The nanobody covered a patch of a NUDIX hydrolase from the Terrabacteria group made up of an acidic loop, a short helix with its flanking loops, and a largely hydrophobic strand. All structures and outcomes described here were predicted by computation, and none was measured.

Target sequence: MNTHCSYCGTAFAPDQPWPRACADCGNTSYRNPLPVAVILLPVDEGLLVQRRDIEPRRGELALPGGFIEVGESWQEAAVRELREETGVRTDVAGVRLFDALSAPDGTVLIFGLAAWTPSTALPPVAATAEATEFLVIDQAQELAFPLHTQVVARYFNGG

Starting nanobody: EVQLQESGGGLVQAGGSLRLSCAASGSLSSSDTVGWYRQAPGKQREVVAVIFVSGGTKYVDSVKGRFTISRDNAKNTVYLQMNSLKPEDTAVYYCNVRNIKNLSLEEWGKGTLVTVSS

Backbone model:
């Protein structure tokens, strides 16, 4: 990925610095951080999390989330990923920005805070393609990803 | 597997009071969140009041100050005291129990009708 000019297909040198000017067509290719939306869904007195069933960190707990696609807002992506990964639905209009953080791996994570949901409004727990279950944590704890751990700690400290 | 039975519904004039009870067929866990919900004709079921495992409570704005949820674990019973009733409170009222440590453990009652006449 990113080894060839995005305009004409000519190969770049393997260690050519970014942004990359193409020797053949003169166009410049860029490498941008990848945008990720993550959702904090308050449930009762805690937060909804999922047990991952994909790499990396299969079997560990994480907040629902995934890449923001072209053509949707970050709020829409957060709600879509929640639904796809857990089956849980929430209104996009209730999602507010909670935090935005950069990961060392070149992603930008946008954390949205959804409207409070009673646990009794959640669907039955079921596995999905990306998660074996969802559950509610009632206090800060270590999650699969350091930035998820950080954001959850902020939430439970009053954030 | 807990089964829930609501009682205490009926016809009451505006301004009146009713107390709903929800009796559980087995022991309610200290990990159970209990709630009262209502469904008016032609509308979706909505939360009315919830009592959390901590003992904390939450109410929908339209009933704050008028309704009180409580639980008696020794009697395996949850109550909803409804005061200053309004015609807008007319609905079928349901209780629900869900274990916060194991969300697959959930039960709904069959409902009790509350009718508030003007």
């Amino acid at each position: 990925m990113n080894t060839h000019c995005s305009y004409c297909g000519t190969a770049f040198a393997p260690d050519q610095p970014w942004p990359r000017a193409c020797a053949d067509c003169g166009n410049t290719s860029y490498r941008n951080p990848l945008p990720v939306a993550v959702i904090l869904l308050p449930v009762d007195e805690g937060l909804l999390v999922q047990r991952r069933d994909i790499e990396p960190r299969r079997g560990e707990l994480a907040l629902p989330g995934g890449f923001i696609e072209v053509g949707e807002s970050w709020q829409e992506a957060a709600v879509r990923e929640l639904r796809e990964e857990t089956g849980v639905r929430t209104d996009v209009a209730g999602v507010r920005l909670f935090d935005a953080l950069s990961a060392p791996d070149g992603t930008v994570l946008i954390f949205g805070l959804a409207a409070w949901t009673p646990s009794t409004a959640l669907p039955p727990v079921a596995a999905t393609a990306e998660a074996t279950e969802f559950l509610v944590i009632d206090q800060a704890q270590e999650l699969a990803f350091p930035l998820h751990t950080q954001v959850v700690a902020r939430y439970f400290n009053g954030g | 597997e807990v089964q829930l039975q609501e009682s205490g519904g009926g016809l009451v004039q505006a301004g009146g009071s009713l107390r709903l009870s929800c009796a559980a067929s087995g022991s309610l866990s200290s990990s159970d969140t209990v709630g009262w919900y209502r469904q008016a004709p032609g509308k979706q079921r909505e939360v009315v009041a919830v009592i959390f495992v901590s003992g904390g409570t939450k109410y929908v704005d339209s009933v704050k100050g008028r309704f009180t949820i409580s639980r008696d674990n020794a009697k395996n019973t949850v109550y909803l005291q409804m005061n200053s009733l309004k015609p807008e409170d007319t609905a079928v009222y349901y209780c629900n129990v869900r274990n916060i440590k194991n969300l697959s453990l959930e039960e709904w009652g069959k409902g009790t009708l509350v009718t508030v006449s003007s």

Numbering runs sequentially along each chain, without an antibody scheme. At the start, the binder's Thr33, Phe52, Ser54 and Lys58 faced target residues Asp44, Glu45 and Trp116. Its Tyr37, Asn96 and Arg98 met the helix around Thr120, while Ile100 and Leu103 reached the strand at Phe134 to Val136. Each candidate added mutations to the current lead and was compared with it.

N96P/R98Q was computed to be strongly unfavorable. In CDR3, Asn96 had rested against the target's Thr120, and Arg98 had hydrogen-bonded to the backbone of Ser119 and Leu122. The candidate had no reliable pose, so new contacts could not be read. Proline, which lacks a backbone NH, may have disturbed the strand leading into CDR3.

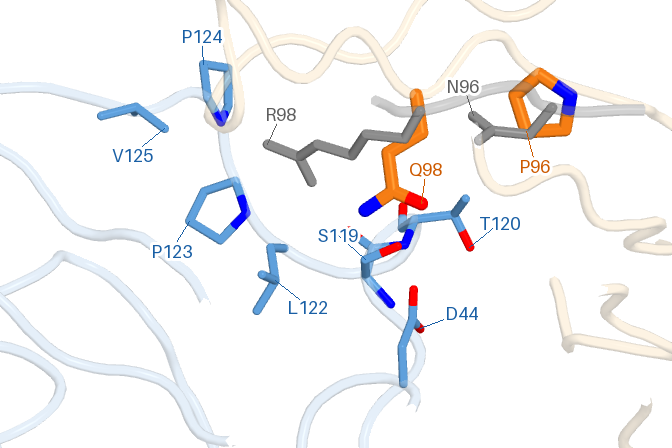
N96P/R98Q laid onto the earlier pose near target Ser119, Thr120 and Leu122, with old side chains gray, new ones orange and target residues blue. Each close-up shows one of several predicted models, with close polar atoms joined by dashes; a bond that most other predictions lack is treated as absent in the text.

T33H/K58I underperformed badly in silico and could not be placed with confidence. Thr33 in CDR1 had hydrogen-bonded to the target's Asp44, and Lys58 in CDR2 had lain against Trp116. A bulky imidazole or a shorter, branched isoleucine could each have spoiled the fit.

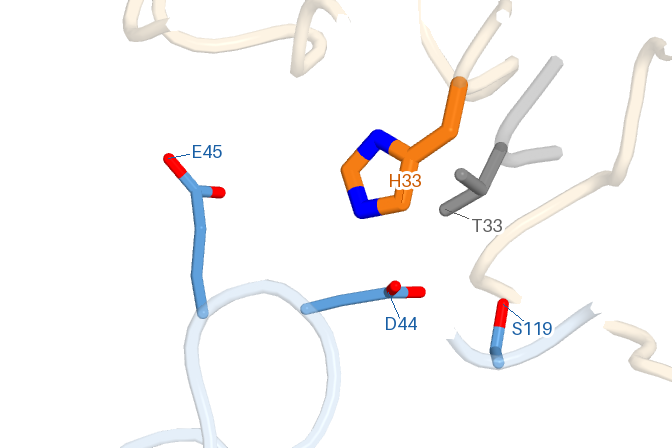
T33H beside target Asp44, Glu45 and Ser119.

With F52Y/R98N, the modelled interaction got much weaker, and no dependable pose emerged. Phe52 in CDR2 had packed against the target's Asp44, Glu45 and Trp116. Tyrosine added a hydroxyl to that ring, while asparagine probably could not span Arg98's distance to the target backbone.

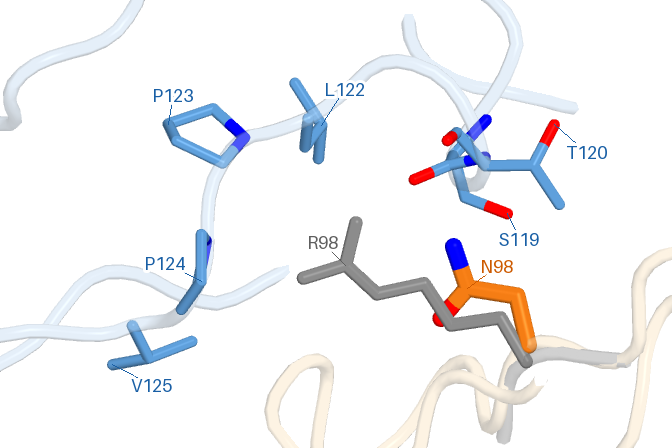
R98N laid onto the earlier pose near target Ser119, Thr120 and Leu122.

F52S/N96Y was predicted to be very harmful, leaving the binding mode uncertain. Serine removed the ring that had met the target's Trp116, and tyrosine put a large ring where Asn96 had touched Thr120. A gap at one site and crowding at the other were both plausible.

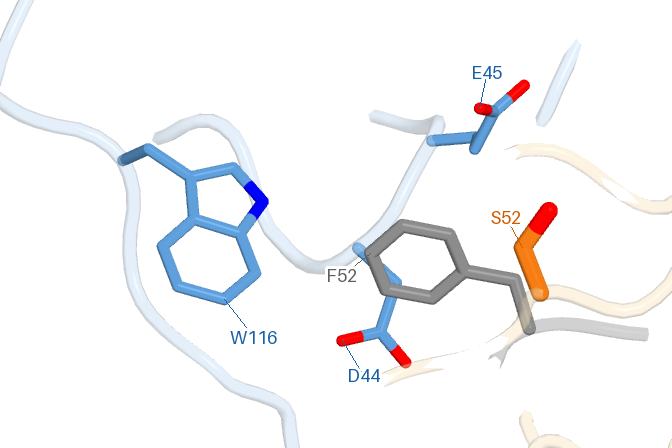
F52S with target Asp44, Glu45 and Trp116.

T33P/L103I was expected to hurt greatly and gave no trustworthy complex. Proline removed the hydroxyl with which Thr33 could bond to the target's Asp44. Leu103 in CDR3 had nestled against Val125, Phe134, Leu135 and Val136, and isoleucine, though equally hydrophobic, branches closer to the backbone.

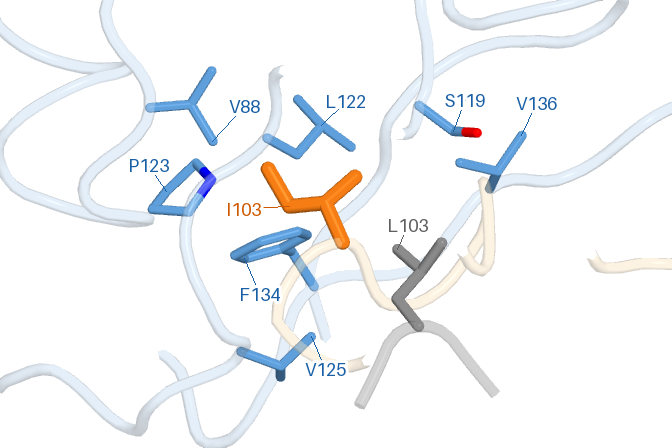
L103I laid onto the earlier pose near target Val125, Phe134 and Val136.

F52Y/E106D also fell far behind in silico, without a settled pose. The binder's Glu106 had only grazed the target's Thr120, and aspartate kept its charge. Suspicion therefore fell on the tyrosine hydroxyl near acidic Asp44 and Glu45, although that mutation was never tested alone.

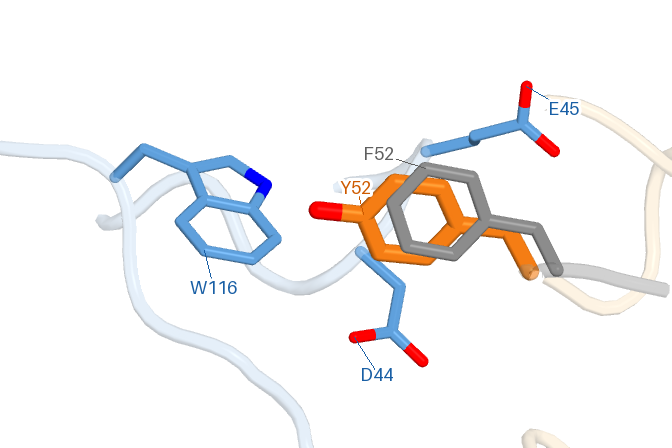
F52Y laid onto the earlier pose beside target Asp44, Glu45 and Trp116.

For R98E/I100T, the computed effect was sharply unfavorable, and the placement was unreliable. Glutamate could not donate Arg98's hydrogen bonds and brought negative charge toward an acidic patch. Threonine made position 100 smaller and more polar where isoleucine had contacted the target's Asp44 and Val136.

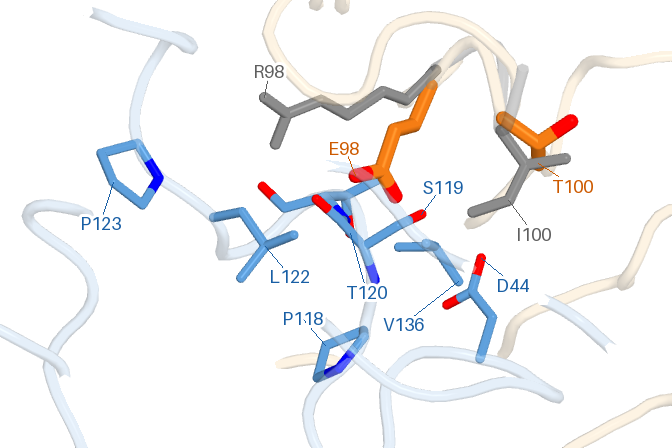
R98E/I100T laid onto the earlier pose near target Asp44, Ser119, Thr120 and Val136.

F52V/R98L made the modelled interaction far weaker, with no credible pose to inspect. Valine offered much less surface than Phe52 to the target's Trp116, and leucine put a branched hydrocarbon beside polar Ser119 and Thr120. Either might have been responsible.

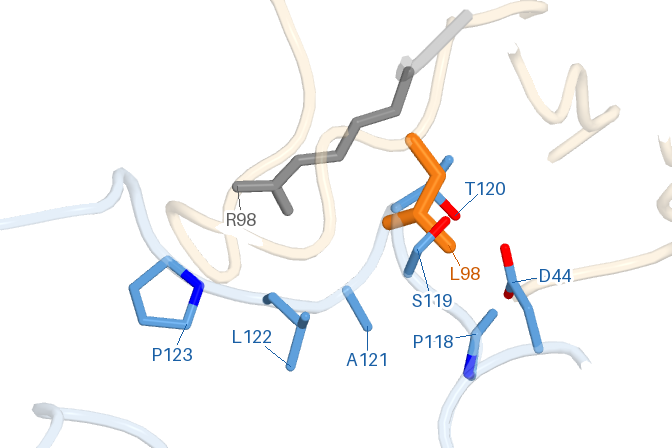
R98L laid onto the earlier pose near target Ser119, Thr120 and Leu122.

S104G/E106I outperformed the starting design in silico and became the current lead. In CDR3, Ser104 had brushed the target's Val125, whereas glycine made no steady contact. Ile106 lightly touched Leu122 as well as Thr120. Elsewhere, Asn96 gained a hydrogen bond to the Thr120 backbone, while Ile100 lost contact with Asp44 and Leu103 with Val136. Shedding a negative charge or loosening the loop may have helped CDR3 settle, but the two effects were not separated.

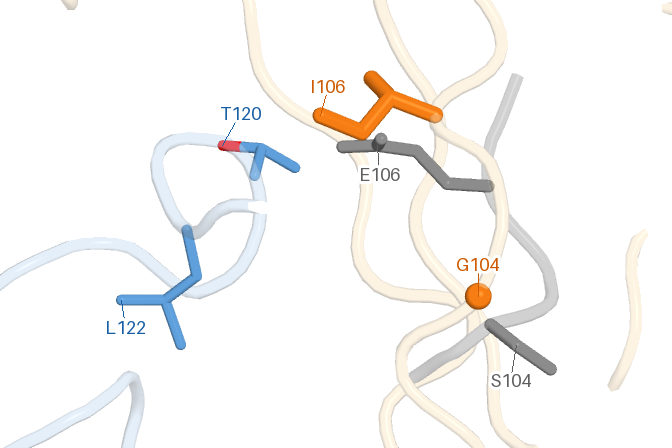
S104G/E106I with target Thr120 and Leu122.

R98A/N102R was computed to be favorable and was carried forward as the current lead. Ala98 still packed against the target's Ser119 and Thr120 but gave up arginine's backbone hydrogen bonds, which evidently were dispensable here. Position 102 shifted from skimming Val125 to skimming Phe134 and Leu135.

The binder's Thr33 gained contact with Thr120, and framework Tyr37 now touched Ala121 and hydrogen-bonded to its backbone. Val47 lost the target's Pro118, and Leu103 lost Val125. Alanine may have let the helix sit closer than larger side chains allowed, though Arg102 could have contributed, and the earlier replacements at 98 all had other mutations alongside.

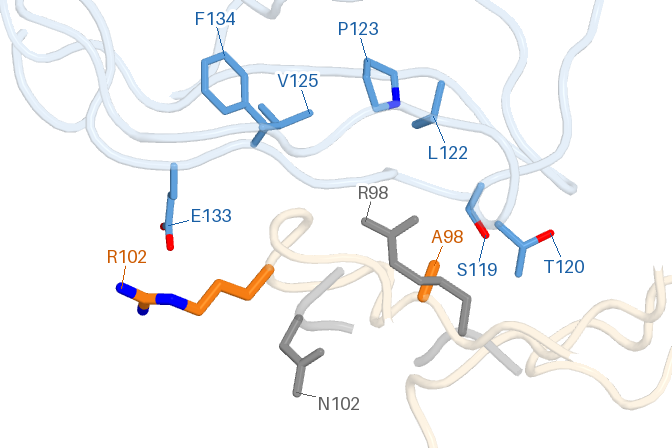
R98A/N102R with target Ser119, Thr120, Val125 and Phe134.

F52G/L105Y was predicted to do substantial harm and yielded no convincing pose. The binder's Leu105 had made no steady contact, whereas glycine stripped away the ring that met the target's Asp44, Glu45 and Trp116. That loss seemed the likelier cause.

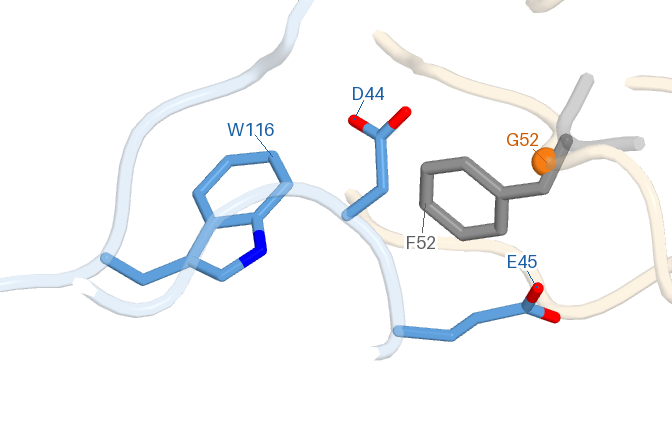
F52G beside target Asp44, Glu45 and Trp116.

T33N/L103I underperformed the current lead by a wide margin in silico. Asn33 kept the hydrogen bond to the target's Asp44 but lost threonine's packing on Asp44 and Thr120. Leu103 had by now been lying against Leu122 and Phe134 to Val136, with a main-chain hydrogen bond to Phe134. Isoleucine lost that bond and traded Val136 for Val125.

The binder's Ile100 also lost its packing and main-chain bond with Val136. New contacts from Val47 to the target's Pro118 and from Ile106 to Thr120 did not compensate, suggesting that backbone pairing with the strand mattered more.

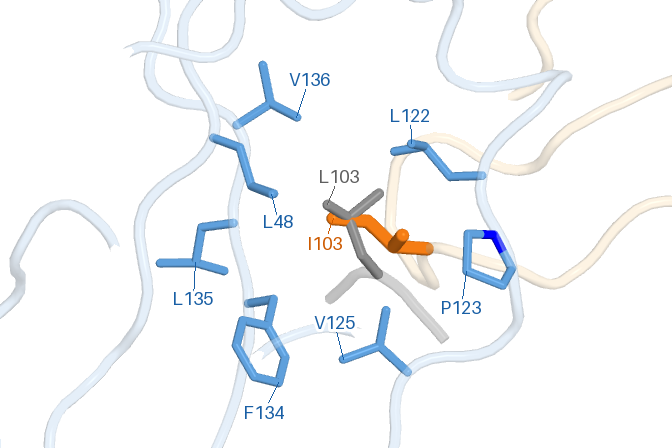
L103I among target Leu122, Val125, Phe134, Leu135 and Val136.

S54T/L105D was predicted to be harmless but no real gain, so the current lead stayed. In CDR2, Thr54 preserved serine's hydrogen bond to the target's Glu45 and added some packing. Asp105 only just reached Pro124, consistent with a position that had little role in the interface.

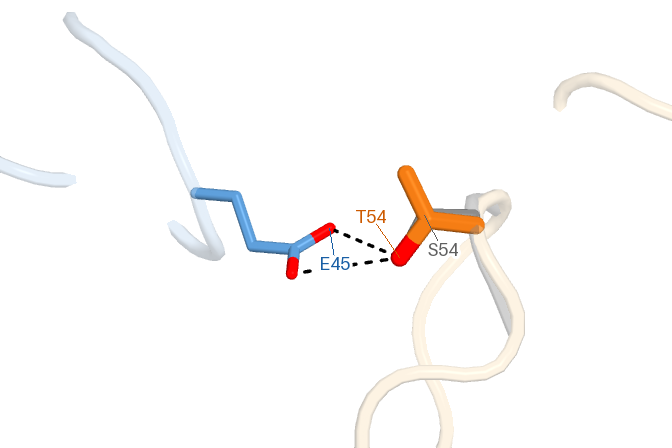
S54T next to target Glu45.

After I100R/L103W, the modelled interaction was much weaker. Arg100 formed a salt bridge with the target's Asp138 but gave up the packing and main-chain bond at Val136. Trp103 held no steady contact, perhaps being too large for leucine's niche. The binder's Asn96 also stopped packing on Thr120, while Val47 regained Pro118. The new charge pair apparently could not replace the hold on the strand.

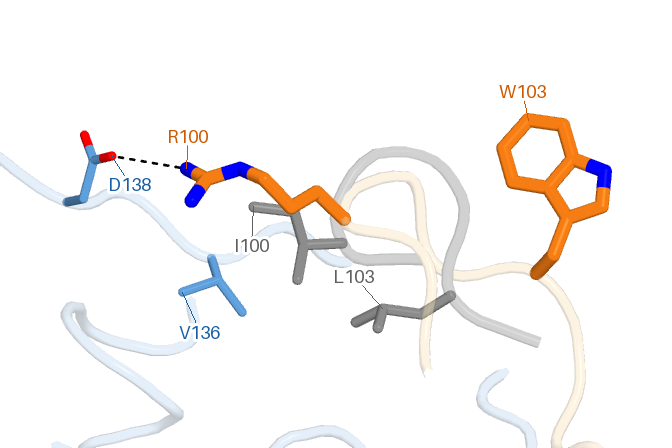
I100R/L103W near target Val136 and Asp138, with the old binder laid onto the new pose.

V34S/N96D was expected to hurt severely, and its pose was unresolved. Asn96 had packed on the target's Thr120 and bonded to its backbone, and aspartate replaced its amide donor with a negative charge. Val34 in CDR1 had scarcely touched Thr120, but this position usually faces the nanobody core, so serine may have disturbed the fold.

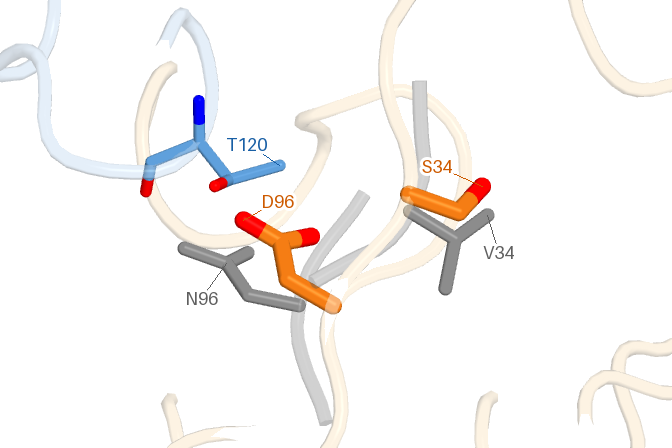
V34S/N96D laid onto the earlier pose beside target Thr120.

The best design overall carried R98A/N102R/S104G/E106I. It far outperformed the start in silico, and its interface was predicted with confidence.

Final nanobody: EVQLQESGGGLVQAGGSLRLSCAASGSLSSSDTVGWYRQAPGKQREVVAVIFVSGGTKYVDSVKGRFTISRDNAKNTVYLQMNSLKPEDTAVYYCNVANIKRLGLIEWGKGTLVTVSS

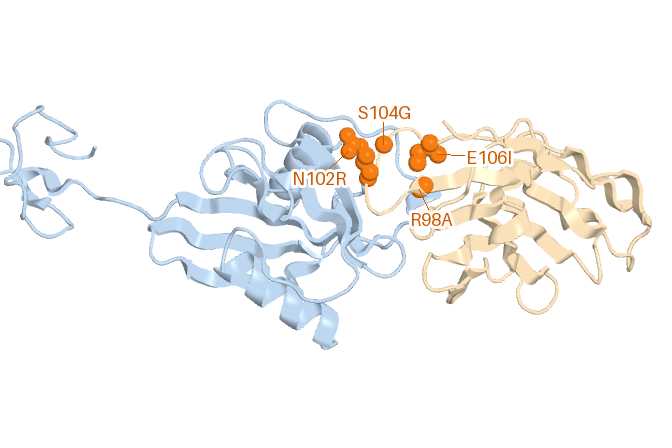
The final complex, with the target pale blue, the binder pale orange and side chains that differ from the start as orange spheres.

Although mutations were only tested in pairs, the predictions favored a binder that held three parts of the target. At Asp44, Glu45 and Trp116, they favored phenylalanine at binder position 52, flanked by Thr33, a small hydroxyl side chain at 54 and Lys58. At the Thr120 helix, they favored Tyr37 and Asn96 as hydrogen-bond partners, a small alanine at 98 and hydrophobic Ile106 beside the target's Leu122. Along the strand, they favored Ile100 and Leu103, which combined aliphatic packing with main-chain bonds to Val136 and Phe134. The accompanying Arg102 and Gly104 made little direct contact.

The predictions argued against replacing the binder's Phe52, even with tyrosine, against substituting Thr33 or Asn96, and against isoleucine or tryptophan at 103. They also disfavored trading backbone pairing with the target strand for a salt bridge at its edge.